# An 83-residue minibinder against a Bacillaceae DUF2524 family protein

Target sequence: MVTNNELEHFLNKVQSVVDQGLDELLETKMIRENDPSDYSYIQFQLHELVEESDQLMKKFPDQHEQLSDVQQKIKEIQEVMVKGIF

Starting binder sequence: NSLSRSERRIRRRKPLIALPIALILLLVELSNSPELEEAAEEGAEEIREKAENAESEEEMEKVIELTEELVIEVKRELAKLRN

Folding the sequences together gives this model.
Amino acid sequence: MVTNNELEHFLNKVQSVVDQGLDELLETKMIRENDPSDYSYIQFQLHELVEESDQLMKKFPDQHEQLSDVQQKIKEIQEVMVKGIF
Amino acid sequence: NSLSRSERRIRRRKPLIALPIALILLLVELSNSPELEEAAEEGAEEIREKAENAESEEEMEKVIELTEELVIEVKRELAKLRN
């Protein structure tokens, strides 16, 4: 069993950041128009989430597999955002 | 690699598909719904394949439309799970 408060808070934070990113894509129809300045806030938030997941993996090694999987998917999103700028 | 203006526009649009797909795939993973995750992954794979094979701006526009439809459908299904 895991201390659910910290893990749940982190996963809810990840969900909120990703939901916000999708809502912005749909609301502004930015899928058709690539404007990297609109993603800078979310890109900063994703960076913070990666750092937080690193800290959580050290604090709760029993949760390493789940946290590592989520972190990897966050890093994949970050890489896509960088490629979209080029 | 000497690309026409149209071919350069097609290459520029391919990342526009990857971002929303990556975002919805993380969301469906967090939803703990294997059925929705499988459906979203299947739709995403289909879209990626079409994007890689797109040779015209018209084909790429259709791929973008499919991506928007997938995002809307996944968000709708996620809303049902959360409620």

The site was a largely helical, nonpolar surface of the target, including Val14, Val18, Leu22, Ile31, Ile77 and Met81, bordered by charges such as Asp19, Asp23, Arg32 and Lys73. The binder met it with helices 1 and 3.

All structures and binding effects here were inferred by computation, not observed. Each mutant was made from, and compared with, the reference: the best design so far, initially the starting binder. Replacements always refer to binder residues.

## Helices 1 and 3 along the nonpolar surface

The first mutant had glutamate in place of Leu23, which packed against target Val18, Leu22 and Ile77, and asparagine in place of Ile72, which grazed target Leu26. The predicted effect was to reduce binding sharply, and no reliable bound arrangement emerged. Burying a charge among nonpolar side chains was the likelier cause, though the replacements were not separated.

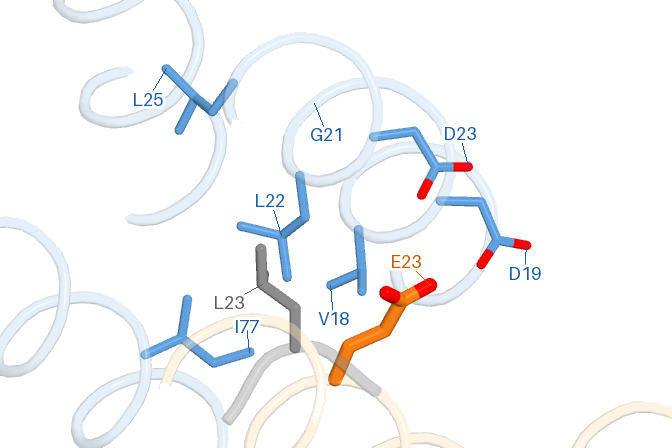
Glutamate in place of Leu23 near target Val18, Leu22 and Ile77, with the old side chain gray, the new one orange and target residues blue. The close-ups each come from a single predicted structure, whose polar contacts are dashed; some don't hold up in repeat predictions, and the text doesn't count them.

Next came isoleucine in place of Pro20, which lay against target Leu25 and Ile31, and methionine in place of Val71, which met target Leu22 and Leu26. Predicted engagement persisted essentially unchanged. Both positions kept their partners, and Ile20 added target Leu26. Binder Arg13 gained backbone hydrogen bonds to the target while two salt bridges to target Asp19 disappeared, changes that may have offset each other.

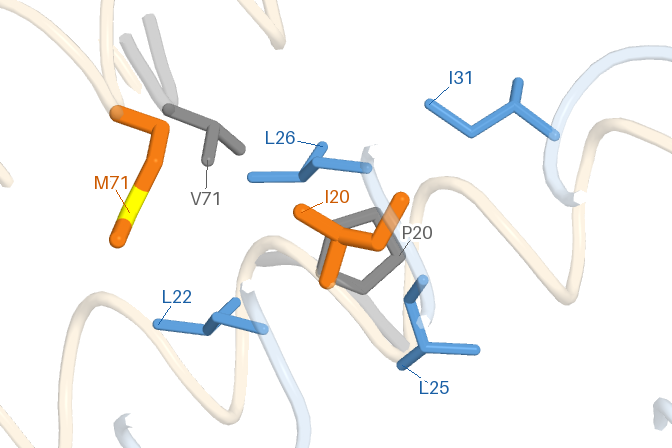
Isoleucine in place of Pro20 and methionine in place of Val71, with target Leu22, Leu25, Leu26 and Ile31.

Another mutant combined aspartate in place of Glu29 with glycine in place of Glu68. The old glutamates formed salt bridges with target Lys73 and Arg32 respectively, and Glu29 also sat near the like charge of target Asp69. The pair was computed to be binding-neutral. Both bridges vanished while the like-charge contact remained, suggesting that these peripheral ion pairs contributed little on balance.

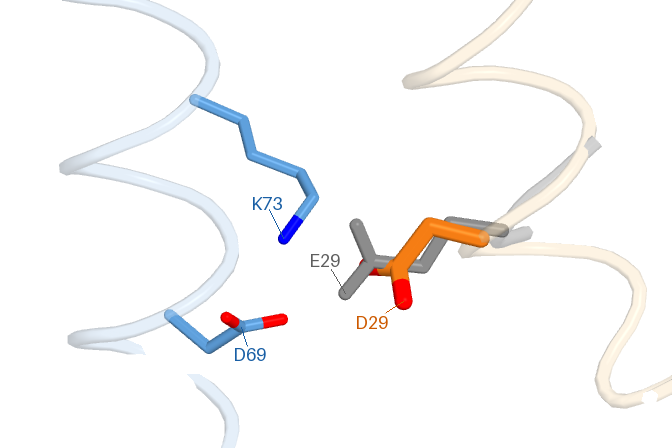
Aspartate in place of Glu29, with target Asp69 and Lys73.

Isoleucine in place of Pro20, the neighbor of target Leu25 and Ile31, was then tried alone. Its modelled binding paralleled the reference. The binder adopted a different pose, with Ile20 against target Gly21, Leu22 and Leu25, apparently trading one nonpolar patch for another.

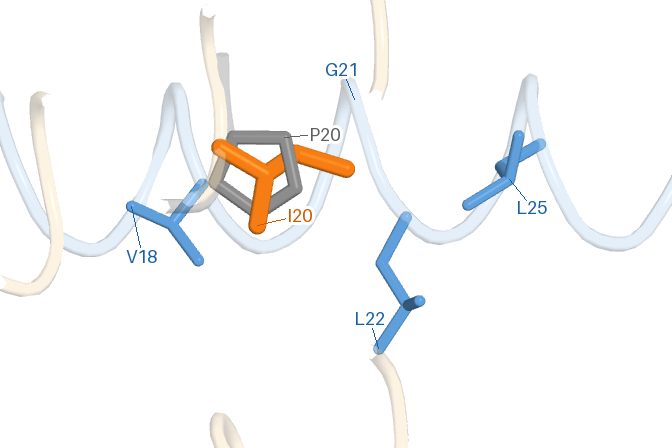
Isoleucine in place of Pro20, with the old binder laid onto the new pose beside target Val18, Gly21, Leu22 and Leu25.

Asparagine in place of Leu30, which covered target Val14 and Gln15, was paired with leucine in place of Val71, beside target Leu22 and Leu26. Together they greatly reduced predicted binding, leaving no dependable model of the complex. Since position 71 had accepted methionine, suspicion fell mainly on the loss of nonpolar surface at position 30.

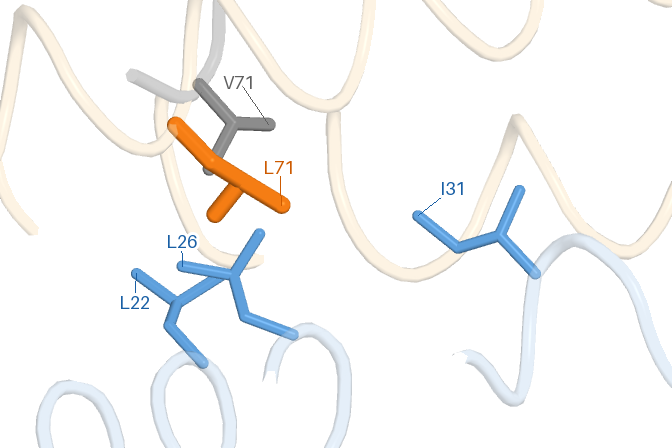
Leucine in place of Val71, with target Leu22, Leu26 and Ile31.

## The charged border and its neighbors

The next mutant carried arginine in place of Lys75, which formed salt bridges with target Asp19 and Asp23 and rested on target Leu22. Predicted engagement intensified. Arg75 kept all three contacts and added a hydrogen bond to the Asp19 backbone, although binder Val71 left target Leu22. Arginine's broad guanidinium group, with its several donors, probably suited this acidic patch better. This mutant became the reference.

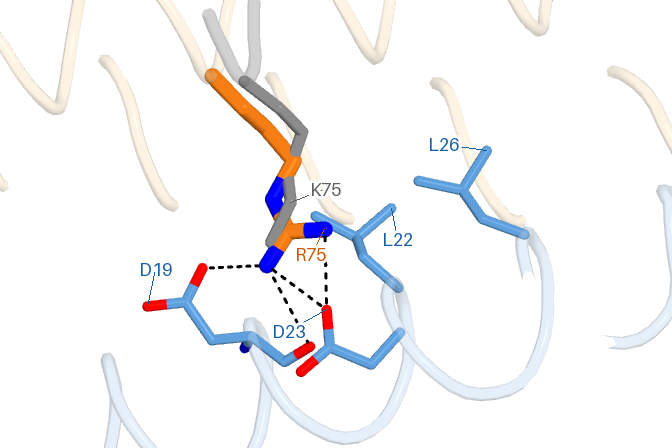
Arginine in place of Lys75, with target Asp19, Leu22, Asp23 and Leu26.

Valine in place of Ala18, which touched target Val80 and Phe86, came with aspartate in place of Glu68, which in this reference only brushed target Ile31. The combination was binding-neutral in the prediction. Asp68 reached target Leu26 and paired with Arg32, but binder Val18 kept only Val80, and binder Ile64 lost target Ile31. Gains and losses seemed to cancel.

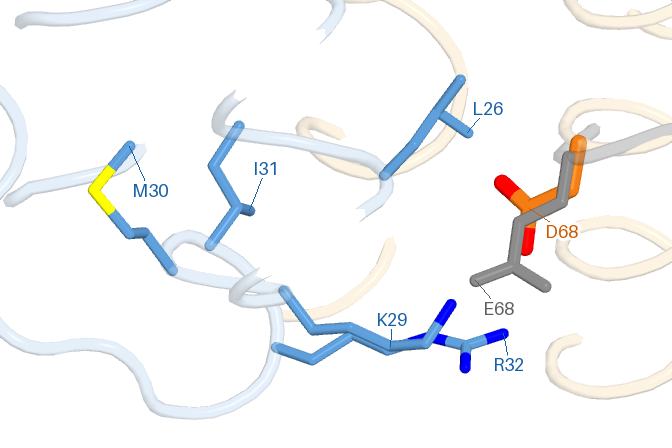
Aspartate in place of Glu68, with target Leu26, Ile31 and Arg32.

Threonine in place of Pro20, now against target Leu25, was combined with tyrosine in place of Ile72, against target Leu26. This mutant's predicted binding outperformed the reference. Thr20 met target Ile31, while Tyr72 made no lasting target contact. Binder Arg12 reached target Asn34, Arg13 hydrogen-bonded to the Arg32 backbone and Leu16 met Ile85, though a few contacts were lost further along the site. Removing proline may have let helix 1 settle differently, but isoleucine there had brought no gain, and neither replacement could be credited alone. Both were carried into the new reference.

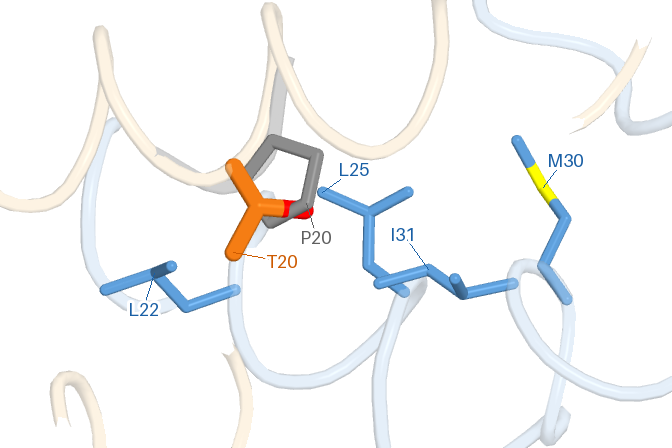
Threonine in place of Pro20, with target Leu22, Leu25, Met30 and Ile31.

## The length of helix 1

One mutant had tyrosine in place of Leu25, which scarcely reached target Lys73. Its computed effect was to reduce binding. Tyr25 found no stable partner, binder Leu16 lost target Ile85, and Arg75 lost its backbone hydrogen bond and its contact with target Leu22. The local contacts did not explain these distant changes.

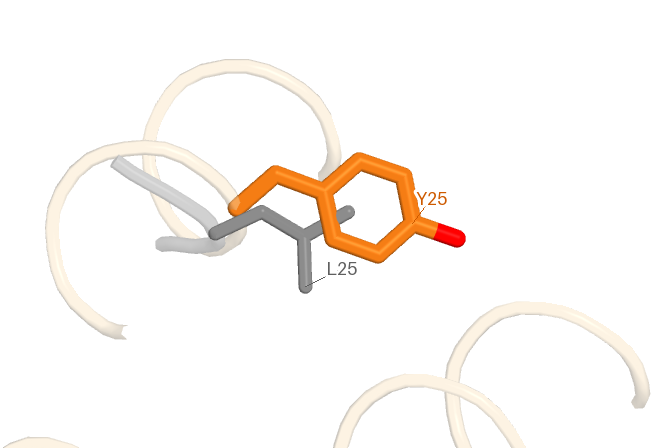
Tyrosine in place of Leu25, with no target residue close enough to be drawn.

Isoleucine in place of Leu19, which nestled among target Leu25, Tyr39, Met81 and Ile85, accompanied lysine in place of Leu30, by now against target Leu11, Val14 and Gln15. Modelled engagement waned steeply. Ile19 exchanged target Leu25 and Ile85 for Val80. Lys30 hydrogen-bonded to the Leu11 backbone but left Val14 and Gln15. A charged side chain probably fitted that patch poorly, although the altered branching at position 19 could have contributed.

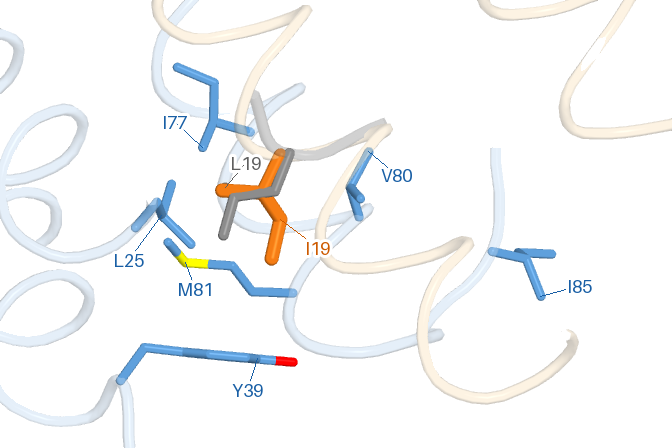
Isoleucine in place of Leu19, with target Leu25, Tyr39, Val80, Met81 and Ile85.

Glycine in place of Pro15, which rested on target Gly84, was tried with serine in place of Ala39, a helix 2 residue with no regular target contact. The pair was predicted to be binding-neutral. Neither new residue held the target, and a few contacts changed elsewhere, suggesting that the proline's contact was dispensable.

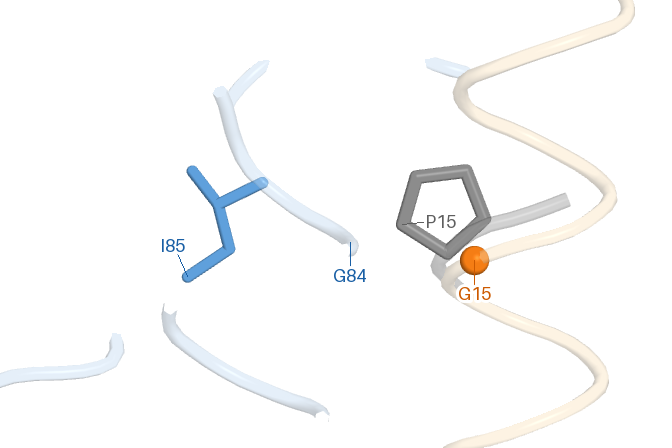
Glycine in place of Pro15, with target Gly84 and Ile85.

Phenylalanine in place of Leu30 altered only the residue covering target Leu11, Val14 and Gln15. Predicted binding fell far short of the reference. The ring reached target Phe10 and Val70 while keeping Leu11 and Val14, but the pose shifted, and binder Arg12 and Arg13 lost their hold on target Asn34, Ile31 and Arg32. Nonpolar character was evidently not enough: the position seemed to need leucine's size and shape too.

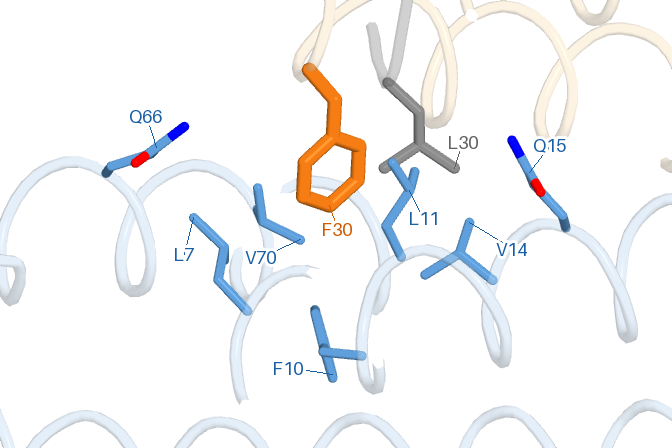
Phenylalanine in place of Leu30, with target Phe10, Leu11, Val14, Gln15 and Val70.

## The middle of the site and its edges

Phenylalanine in place of Leu23, which sat on target Val18, Gly21, Leu22 and Ile77, was combined with tyrosine in place of Leu25, at the fringe of target Lys73. This did essentially nothing to predicted binding. Phe23 kept all four partners and added target Leu25, while Tyr25 lay against Lys73. Because Tyr25 alone had been unfavorable, Phe23 may have compensated, perhaps filling space left by the target's side-chain-free Gly21.

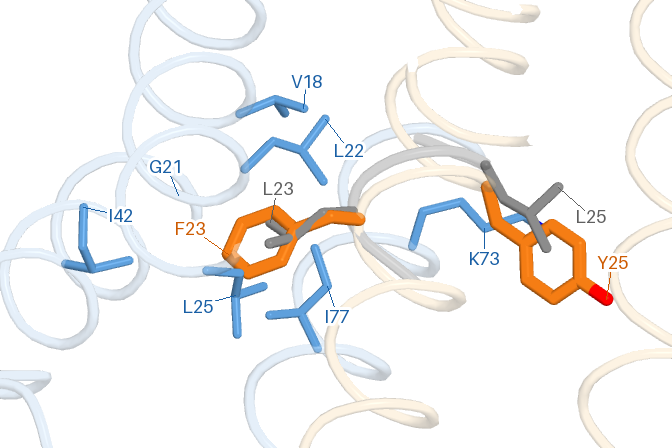
Phenylalanine in place of Leu23 and tyrosine in place of Leu25, with target Val18, Gly21, Leu22, Leu25, Lys73 and Ile77.

Glycine in place of Pro15, the partner of target Gly84, returned with alanine in place of Val28, which had no consistent target contact. Computed engagement held at about the same level. Gly15 just grazed target Tyr39, and Ala28 stayed clear. The pose shifted, and binder Arg13 traded the Ile31 and Arg32 backbone for target Thr28, possibly an equivalent anchor.

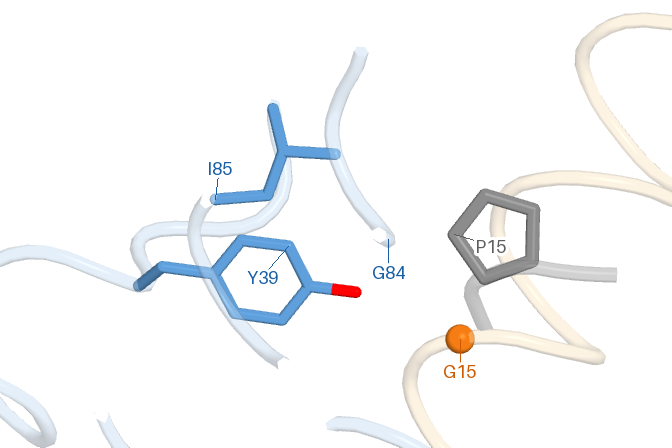
Glycine in place of Pro15, with target Tyr39, Gly84 and Ile85.

Alanine in place of Leu23, amid target Val18, Gly21, Leu22 and Ile77, came with phenylalanine in place of Arg82, which hydrogen-bonded to target Gln15. The pair severely hindered modelled binding. Ala23 retained only Leu22, and nearby binder residues lost target Val14, Ile31 and Ile77. Phe82 lay on Gln15 without the hydrogen bond. A cavity in the middle of the interface was the likely cost, though Phe82 may have shared responsibility.

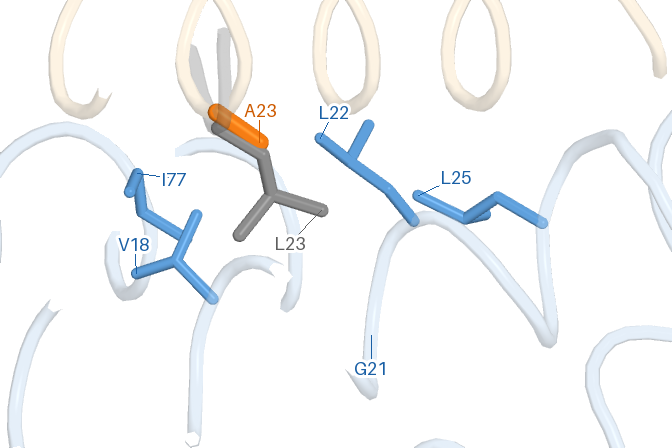
Alanine in place of Leu23, with target Val18, Gly21, Leu22, Leu25 and Ile77.

Glycine in place of Pro15 was also tested alone, removing the ring that met target Gly84. Its predicted binding matched the reference. Gly15 only skimmed target Tyr39 and Phe86, and in a shifted pose binder Arg9 and Arg13 hydrogen-bonded to target Thr28, while Arg13 left the Ile31 and Arg32 backbone. This end of helix 1 appeared to have interchangeable ways of docking.

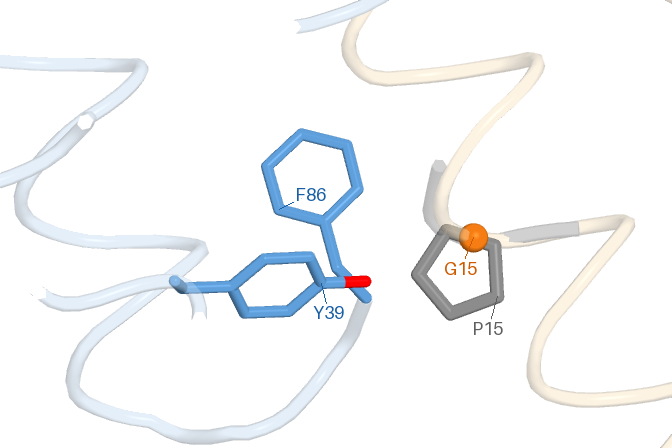
Glycine in place of Pro15, with the old binder laid onto the new pose beside target Tyr39 and Phe86.

Glutamine in place of Leu23, against target Val18, Gly21, Leu22 and Ile77, was paired with aspartate in place of Glu68, now in a salt bridge with target Arg32. The predicted effect was to reduce binding. Gln23 kept all four partners and hydrogen-bonded to target Tyr39, and Asp68 preserved the bridge. As Asp68 had been tolerated in an earlier pair, the likelier cost was burying a polar amide, which one hydrogen bond might not repay.

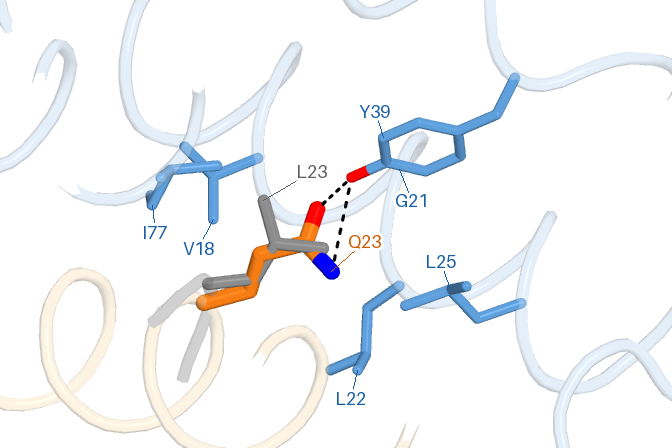
Glutamine in place of Leu23, with target Val18, Gly21, Leu22, Tyr39 and Ile77.

## The complex and the target's preferences

The best design overall carried threonine in place of Pro20, tyrosine in place of Ile72 and arginine in place of Lys75. Its predicted binding was far better than the starting binder's, and its interface was modelled with confidence.

Final binder sequence: NSLSRSERRIRRRKPLIALTIALILLLVELSNSPELEEAAEEGAEEIREKAENAESEEEMEKVIELTEELVYEVRRELAKLRN

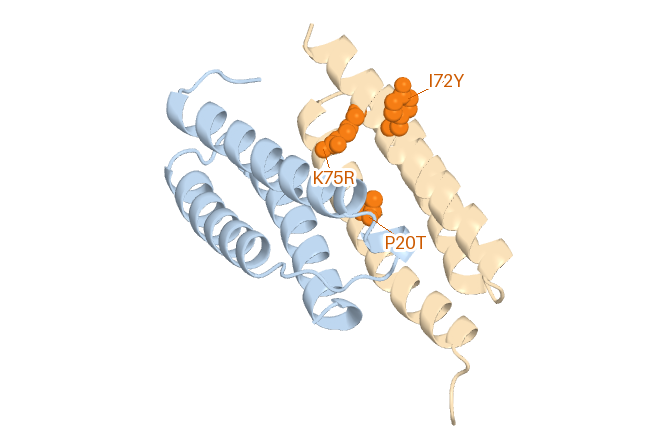
The whole final complex, with the target pale blue, the binder pale orange and side chains differing from the start as orange spheres.

The predictions favored a nonpolar stripe on binder helix 1, formed by leucines 16, 19, 23, 26, 27 and 30, although Leu16, Leu26 and Leu27 were never varied. Position 23, over target Val18, Gly21, Leu22 and Ile77, appeared to need a large nonpolar side chain, leucine or possibly phenylalanine. Every mutant with a small, polar or charged residue there fared worse, though each carried a second replacement. Position 30, over target Leu11, Val14 and Gln15, was best left as leucine: phenylalanine alone was very costly, as were pairs containing asparagine or lysine.

Around that stripe, the models favored arginine at binder position 75, facing target Asp19 and Asp23, and Thr20 together with Tyr72, with Arg12 and Arg13 hydrogen-bonding to the target backbone at Ile31, Arg32 and Asn34. Binder positions 15, 29 and 68 were permissive, while tyrosine alone at position 25 was unfavorable. Above all, the predictions argued against putting charge, polarity or a cavity into the nonpolar stripe, or adding bulk at its Leu30 end.